Nanobody variants against a Gilliamella DUF1364 protein

The target was a DUF1364 domain-containing protein from Gilliamella, and the sequence used may be one domain of it.

Target sequence: MMIKQVIYRNSKWLDAVKSIEYCVLCGCYCQTQPAHRNEGKGMGMKTDDCACAALCNQCHYQIDNGKELTREERRILLDKAIVLTIIQLARRGKIGVMKA

Starting nanobody: QVQLQESGGGLVQAGGSLRLSCAGSGRLSDNFIVAWFRQAPGKEREFVSSILLLGNIPVYRDSVKGRFTIARDNAANAVYLQMNSLKPEDTAVYYCAAGVDSGDWDYWGQGTQVTVSS

Predicted structure:
């Protein structure tokens, strides 16, 4: 039986990301916003909600529009930020492994 | 292991400038984030500015944007903070910090005093 791929959408995940009080990329203490990974998606499409990072507005702008970075560098930074965000969510008890 | 040493602090009149330097004894590789924090007496330590060494991307707290500039100096294995248009509220001990994760600053300098008189 083939399993259909479904984009993960979970507003509680996004709320948990917003609760992180600092930007995981730059360390600025600020109101963070979820920044979705857009690699491989068309314009206006968001990837899975779990593939987002807690970023300040400055870092989010740099990832989206930074003239000082190549596309590859922006991808590396965003992917790093997503990993750091998942670590923070797990440390804060916001995510975990469920029993089957 | 990296050891950090701040320099460049001092006493300056309001409107003046200072340049702080954070020199690393070990290589500051591109996967580091380097930040400046400051702490005034009786206050909590606060973020001032950081630079992602990959791509040399600066970030600033709102109150210092346009006045402070953070940049990497690879030849000196250092990060500097150029502080212009200084105000009395900028008076604090300034600390350099470095880490791979912004929430887990692994390395700290000893601090350098900046005093801005009116």
């Amino acid at each position: 039986m083939m399993i259909k791929q479904v984009i993960y959408r979970n507003s509680k995940w996004l709320d948990a990301v917003k609760s992180i009080e600092y930007c995981v990329l730059c360390g600025c203490y600020c109101q963070t916003q979820p920044a979705h990974r857009n690699e491989g998606k068309g314009m206006g499409m968001k990837t899975d909600d779990c593939a987002c990072a807690a970023l300040c507005n400055q870092c989010h702008y740099q990832i989206d529009n930074g003239k000082e970075l190549t596309r590859e560098e922006r991808r590396i930074l965003l992917d790093k930020a997503i990993v750091l965000t998942i670590i923070q969510l797990a440390r804060r008890g916001k995510i975990g492994v469920m029993k089957a | 292991q990296v050891q950090l040493q701040e320099s460049g602090g001092g006493l300056v009149q309001a409107g003046g400038s200072l340049r702080l330097s954070c020199a690393g004894s070990g290589r500051l590789s591109d996967n580091f984030i380097v930040a400046w924090f400051r702490q005034a007496p009786g206050k909590e330590r606060e973020f001032v500015s950081s630079i992602l060494l990959l791509g040399n991307i600066p970030v600033y707290r709102d109150s210092v944007k346009g006045r402070f500039t953070i940049a990497r100096d690879n030849a000196a294995n250092a990060v500097y903070l150029q502080m212009n248009s200084l105000k009395p509220e900028d008076t604090a001990v300034y600390y350099c910090a470095a880490g791979v994760d912004s929430g887990d600053w692994d390395y700290w300098g000893q601090g350098t005093q900046v005093t801005v008189s009116s």

The site on the target comprised a loop from Tyr22 to Tyr29, helical residues between Gln58 and Cys59 and nearby Gln62, the loop residue Leu69, and a helical face from Glu73 to Leu84. Numbering is sequential along each chain and follows no antibody scheme. All structures and binding outcomes here were computed, and none was measured. Each variant was made from, and compared with, the best design so far, called the parent.

Variant 1. I57M changed a CDR2 isoleucine that lay against target Gln62 and Leu69. The predicted outcome was no real change in binding, and the parent was kept. Methionine retained Gln62 and exchanged Leu69 for Cys59, apparently an even trade between nonpolar side chains of similar size.

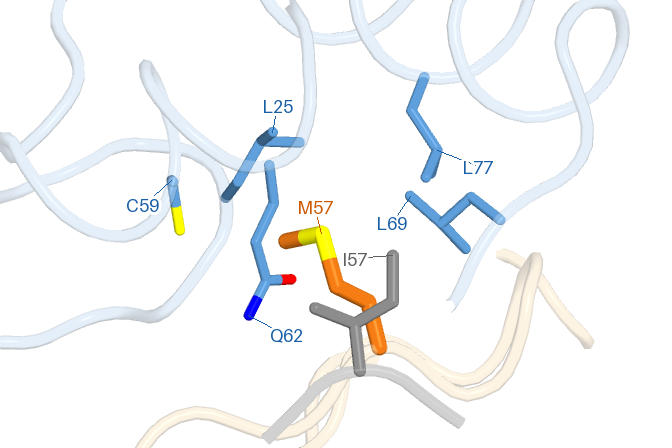
I57M near target Cys59, Gln62 and Leu69, with the old side chain gray, the new one orange and target residues blue. The close-ups each come from a single predicted structure, whose polar contacts are dashed; some don't hold up in repeat predictions, and the text doesn't count them.

Variant 2. G55A added a methyl group to a CDR2 glycine that only grazed target Glu68 and Leu69. Its predicted effect on binding was unfavorable, and it was dropped. The variant could not be placed reliably on the target. The loop may need a backbone shape that glycine adopts more easily.

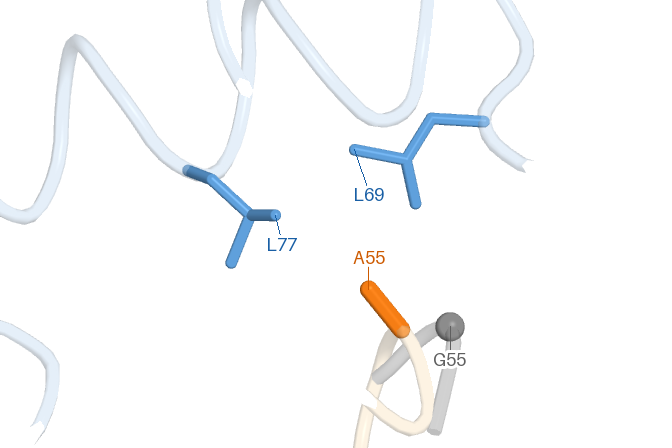
G55A with target Leu69 and Leu77.

Variant 3. D101G removed a CDR3 side chain that rested on target Leu84. The variant was predicted to bind about as well as the parent, which stayed. Glycine just brushed target Val24 and Leu84, while binder Ser102 gained a backbone-to-backbone hydrogen bond with Val24. That bond may have offset the lost packing.

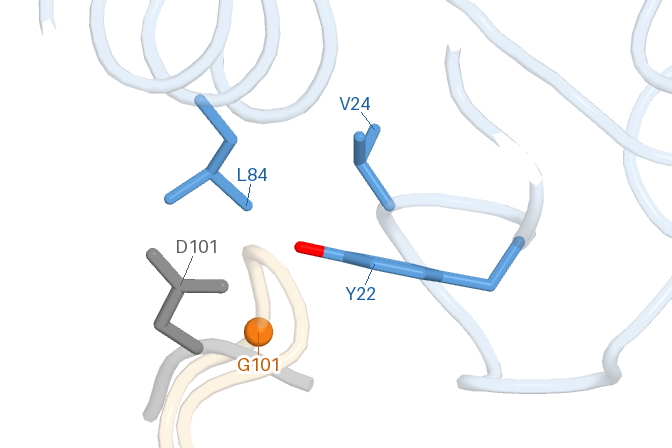
D101G with target Tyr22, Val24 and Leu84.

Variant 4. L52F replaced a CDR2 leucine nestled among target Leu25, Cys26 and Leu77. The modelled outcome was a loss of binding, so leucine stayed. No dependable complex emerged. A rigid aromatic ring was probably too bulky for this nonpolar patch.

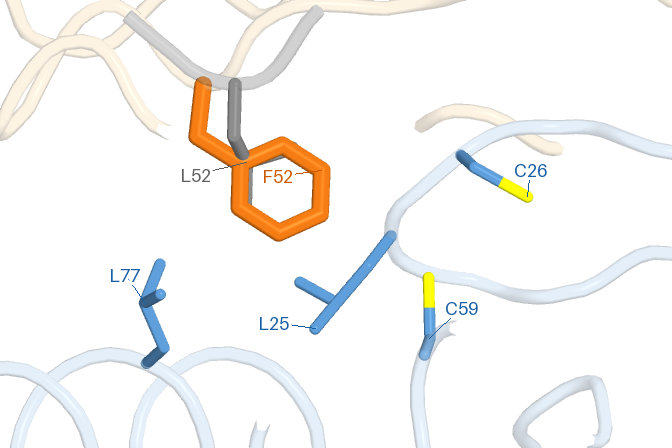
L52F with target Leu25, Cys26, Cys59 and Leu77.

Variant 5. L54I altered a CDR2 leucine in contact with target Ile76 and Leu77. The computed effect on binding was neutral, and the mutation was not kept. Isoleucine held both contacts and also reached Glu73. Either isomer seemed able to cover this hydrophobic part of the helix.

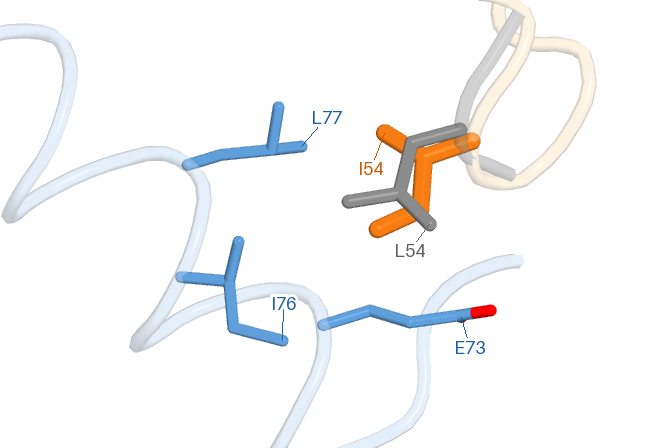
L54I with target Glu73, Ile76 and Leu77.

Variant 6. S50W replaced a CDR2 serine that hydrogen-bonded to the backbone of target Cys26. The variant was predicted to be a far worse binder than the parent and was discarded. Its position on the target was uncertain. Tryptophan likely could neither fit so close to the loop nor reproduce the hydroxyl's bond.

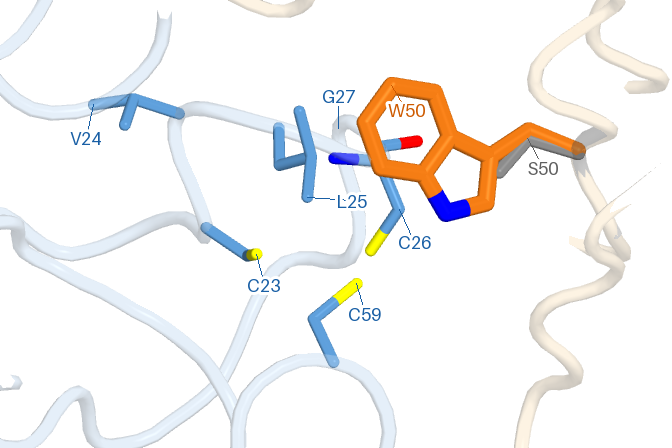
S50W laid onto the parent's pose, with target Cys23 through Gly27 and Cys59.

Variant 7. S102A and G103S were made together in CDR3. Ser102 had touched target Tyr22 and hydrogen-bonded to the backbone of Cys23 and Val24, while Gly103 skimmed Tyr22. Predicted binding was essentially unchanged, and neither mutation was retained. Ala102 sat against target Val24, and Ser103 packed against Tyr22 and hydrogen-bonded to Tyr22 and Gln88. The salt bridge from binder Asp104 to target Arg91 disappeared. Gains and losses may have cancelled.

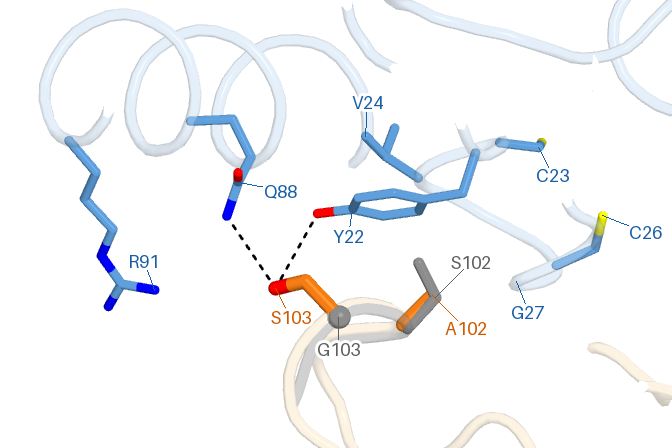
S102A and G103S with target Tyr22, Cys23, Val24, Gln88 and Arg91.

Variant 8. I33V shortened a CDR1 isoleucine that leaned on target Leu25. The predicted effect on binding was favorable, and this variant became the parent. Valine contacted target Cys26 instead, and binder Ser102 gained a hydrogen bond to the backbone of target Leu25. Removing one methyl group may have let the target loop settle more snugly between CDR1 and CDR3.

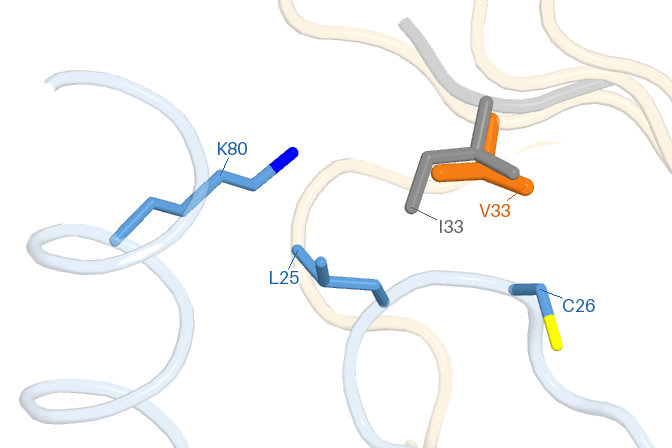
I33V with target Leu25, Cys26 and Lys80.

Variant 9. S102P replaced the CDR3 serine, which now hydrogen-bonded to the backbone of target Val24 and Leu25. The variant was predicted to be a far better binder than the parent and took its place. Proline lay along target Val24, Leu25, Cys26 and Gly27. Its compact ring probably matched that surface and stiffened CDR3, outweighing the loss of the serine's bonds and of the salt bridge between binder Asp104 and target Arg91.

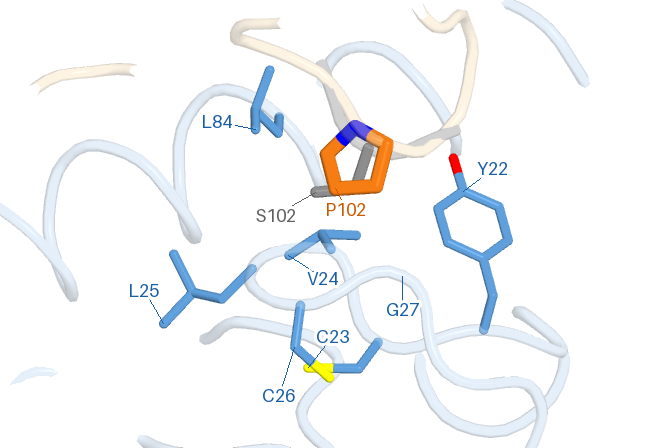
S102P with target Tyr22 through Gly27 and Leu84.

Variant 10. V33I restored isoleucine in CDR1, where valine touched target Cys26, and W105T replaced a CDR3 tryptophan in marginal contact with Cys26 and Gly27. The computed outcome was a large loss of binding, and both were dropped. Ile33 still met Cys26, but Thr105 had no lasting target contact. Binder Val100 and Asp101 gained contacts with target Leu84 and Tyr22, respectively, while binder Leu52 lost Cys26 and binder Tyr60 lost its backbone hydrogen bond to target Gln58. Undoing the earlier gain probably contributed, and tryptophan may have supported CDR3, but their shares could not be separated.

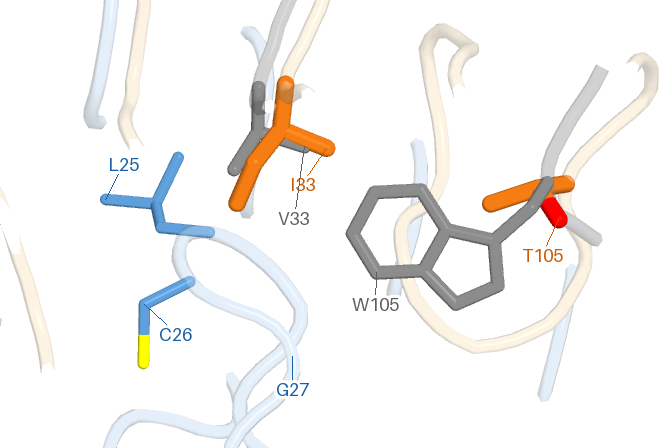
V33I and W105T with target Leu25, Cys26 and Gly27.

Variant 11. L54D and V59T put polar side chains into CDR2, where Leu54 covered target Glu73, Ile76 and Leu77 and Val59 touched Cys26. The modelled effect on binding was strongly unfavorable, and the parent stood. Asp54 kept only a faint contact with Leu77. Thr59 still met Cys26, although binder Pro102 no longer did. A negative charge beside hydrophobic residues and target Glu73 was a plausible cause, but neither mutation was tested alone.

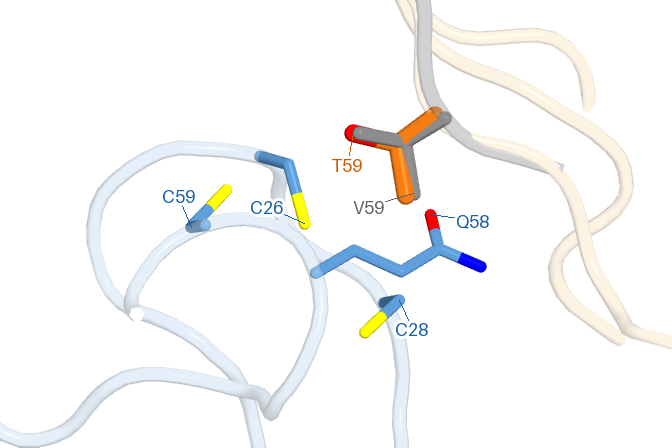
V59T with target Cys26, Cys28, Gln58 and Cys59.

Variant 12. V59Y enlarged the same CDR2 valine beside target Cys26. The variant was expected to bind less well than the parent and was set aside. Tyrosine reached target Cys26, Gln58 and Cys59, and the backbone of binder Pro58 hydrogen-bonded to Gln58. However, binder Leu52 lost target Leu25 and Cys26, and binder Leu54 lost Ile76. The ring appeared to make its own contacts by displacing the hydrophobic residues of CDR2.

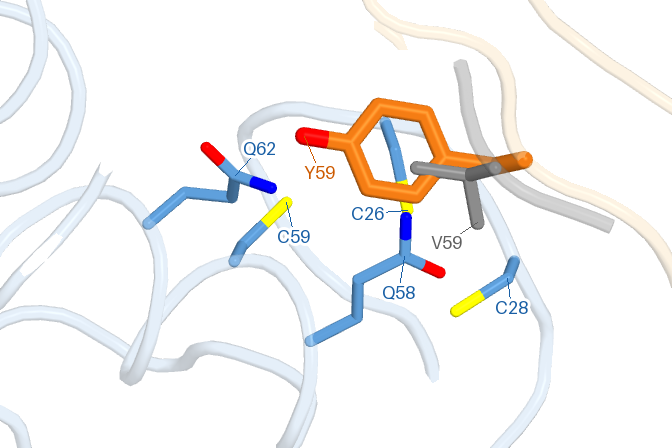
V59Y with target Cys26, Cys28, Gln58, Cys59 and Gln62.

Variant 13. L52V shortened the CDR2 leucine on target Leu25, Cys26 and Leu77, and V100Y replaced a CDR3 valine whose backbone hydrogen-bonded to target Lys80. The predicted outcome was a gain in binding, and both mutations entered the parent. Val52 kept Leu25 and Cys26 but gave up Leu77. Tyr100 preserved the backbone bond and also packed against Lys80, and binder Val59 gained target Cys28. An aromatic ring suits lysine's long aliphatic chain, and the smaller valine may have eased the fit, but neither could be credited separately.

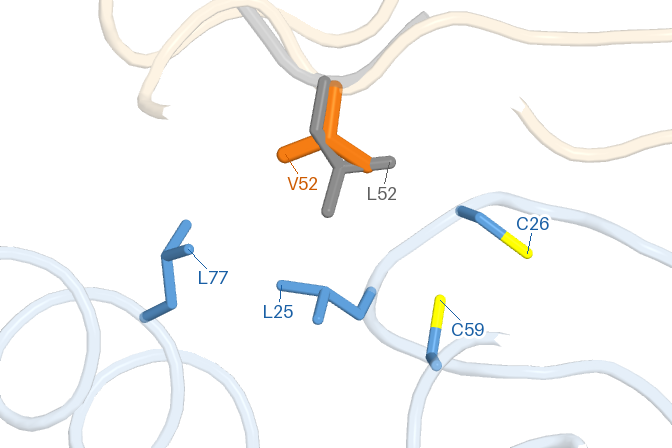
L52V with target Leu25, Cys26, Cys59 and Leu77.

Variant 14. S50M replaced the CDR2 serine bonded to the backbone of target Cys26. The computed effect on binding was strongly unfavorable, and serine was kept. As with tryptophan, no trustworthy binding arrangement was found. Flexibility did not rescue a larger side chain, suggesting that this position needed small size, the hydroxyl, or both.

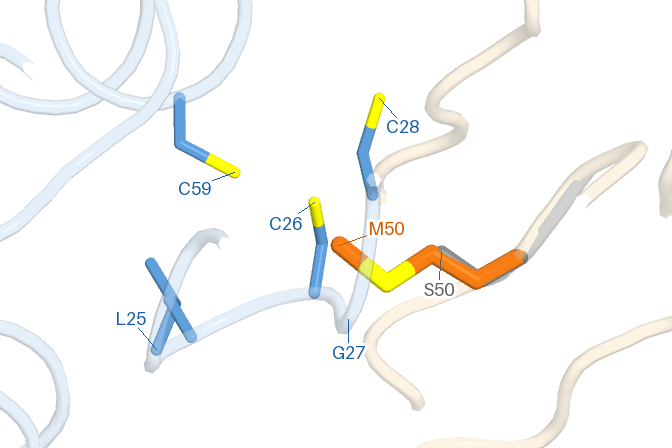
S50M laid onto the parent's pose, with target Leu25 through Cys28 and Cys59.

Variant 15. P102M replaced the CDR3 proline lying along target Val24 through Gly27. The variant was predicted to be a worse binder than the parent, so proline stayed. Methionine kept Val24, Cys26 and Gly27 and traded Leu25 for Tyr22. Binder Asp101 gained a salt bridge to target Arg91, and binder Trp105 met Gly27. These additions apparently did not compensate for proline's shape and rigidity.

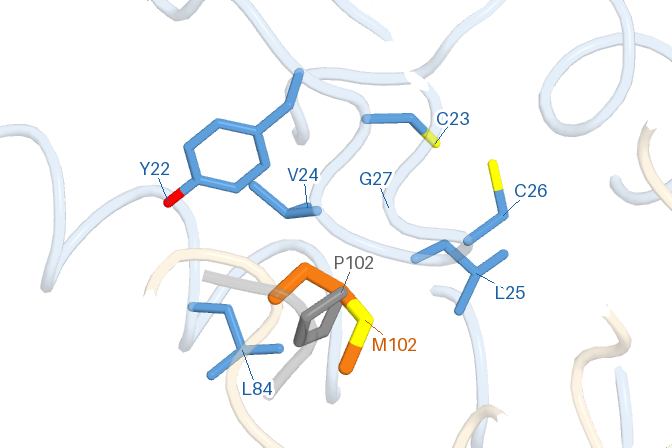
P102M with target Tyr22 through Gly27 and Leu84.

Variant 16. N31K changed a CDR1 asparagine whose backbone hydrogen-bonded to target Lys80. The modelled outcome was no real change in binding, and the parent was retained. Lysine made the same bond and nothing more. Because the contact used the main chain, the side chain probably mattered little.

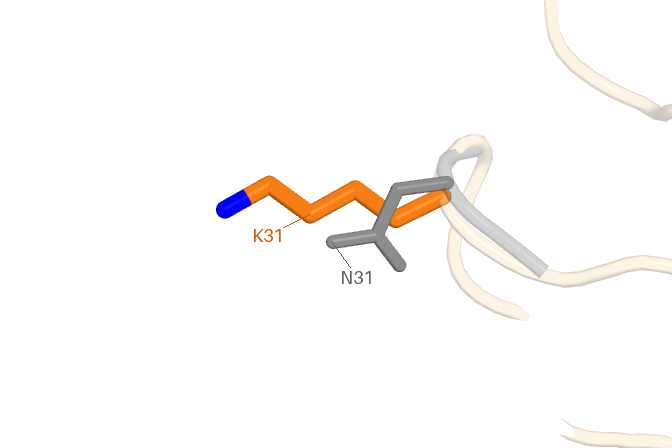
N31K, with no target residue close enough to be drawn.

Variant 17. D101L made the CDR3 residue resting on target Leu84 hydrophobic. The predicted effect on binding was strongly unfavorable, and aspartate stayed. Leucine still touched Leu84, binder Asp104 regained its salt bridge to target Arg91, and binder Trp105 met target Gly27. However, binder Tyr100 lost its bond to target Lys80, Pro102 lost target Leu25, and Leu54 lost target Glu73. Since glycine had been tolerated in an earlier parent, leucine's nonpolar bulk shifting CDR3 seemed a likelier cause than the missing charge.

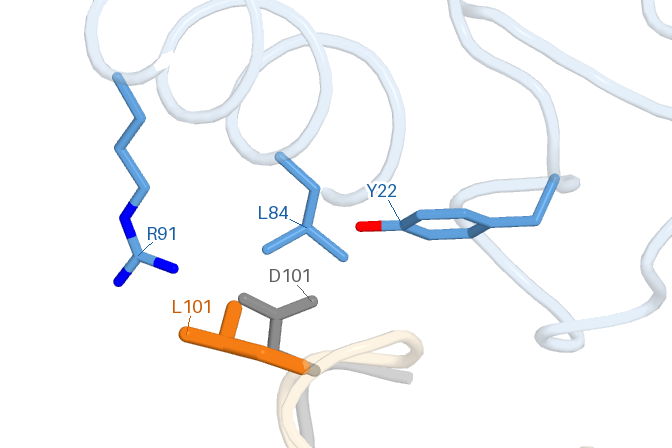
D101L with target Tyr22, Leu84 and Arg91.

Variant 18. V52I lengthened the CDR2 valine touching target Leu25 and Cys26. The variant was predicted to bind about as well as the parent and was not carried forward. Isoleucine made the same contacts, while binder Val59 lost target Cys28. There seemed to be room for an extra methyl group but no benefit from it.

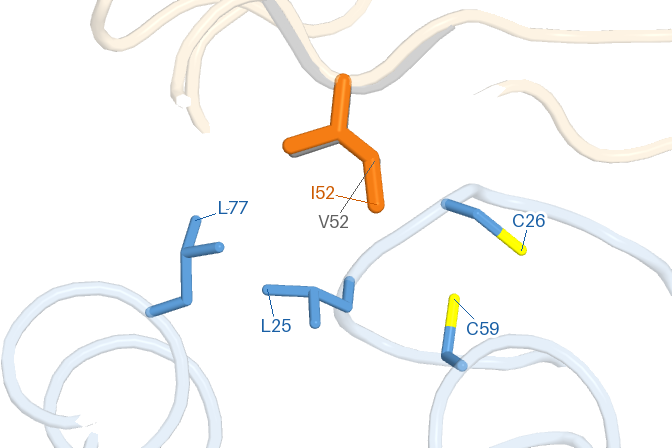
V52I with target Leu25, Cys26, Cys59 and Leu77.

Variant 19. V52T gave that CDR2 position on target Leu25 and Cys26 a hydroxyl, and G103S replaced the CDR3 glycine that skimmed target Tyr22. The computed outcome was a loss of binding, and both were dropped. Thr52 held only Leu25, and Ser103 touched Tyr22 without its earlier hydrogen bonds. Binder Tyr100 gained target Leu84, while binder Pro102 lost Leu25. A hydroxyl may suit this nonpolar patch poorly, though Ser103 could also have disturbed the neighboring proline.

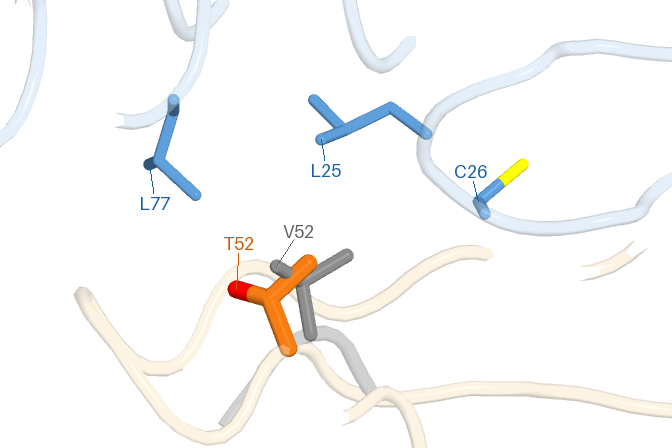
V52T with target Leu25, Cys26 and Leu77.

The best design overall was variant 13, carrying I33V, L52V, V100Y and S102P. It was predicted to bind far better than the starting nanobody, and its interface was modelled with confidence.

Final sequence: QVQLQESGGGLVQAGGSLRLSCAGSGRLSDNFVVAWFRQAPGKEREFVSSIVLLGNIPVYRDSVKGRFTIARDNAANAVYLQMNSLKPEDTAVYYCAAGYDPGDWDYWGQGTQVTVSS

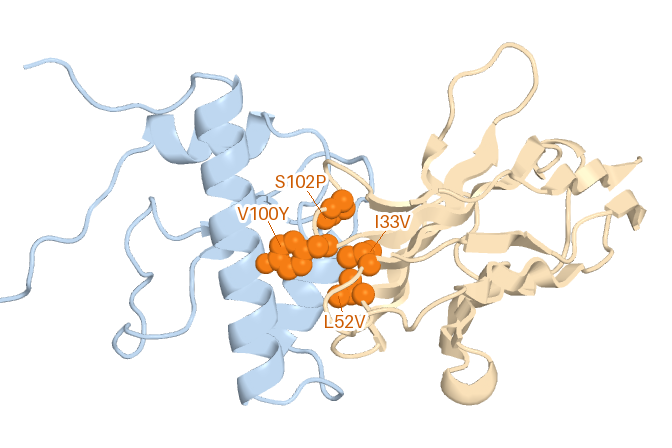
The final complex, with the target pale blue, the binder pale orange and side chains that differ from the start as orange spheres.

The predictions favored enclosing the target's Val24 to Cys28 stretch with compact, mostly nonpolar side chains. On the binder, that meant proline at 102, valine at 33 and 59, and valine or isoleucine at 52, with framework Phe47 against target Gly27 and Cys28. Ser50 supplied a small hydroxyl-bearing side chain for the backbone of target Cys26.

Around this center, they favored leucine or isoleucine at binder position 54 for target Ile76 and Leu77, and isoleucine or methionine at 57 near target Gln62. Backbone hydrogen bonds tied binder positions 31 and 100 to target Lys80, and binder Tyr60 to target Gln58. Tyrosine at 100 added packing on Lys80, although it was only tested together with Val52.

The predictions disfavored larger side chains at binder position 50, aromatic rings at 52 and 59, alanine at 55, leucine at 101 and methionine in place of Pro102. Polar replacements at 52, 54, 59 and 105 also fared poorly, though only in paired mutations. A salt bridge to target Arg91 appeared dispensable, and added contacts did not improve predicted binding when they loosened the fit around target Leu25 and Cys26.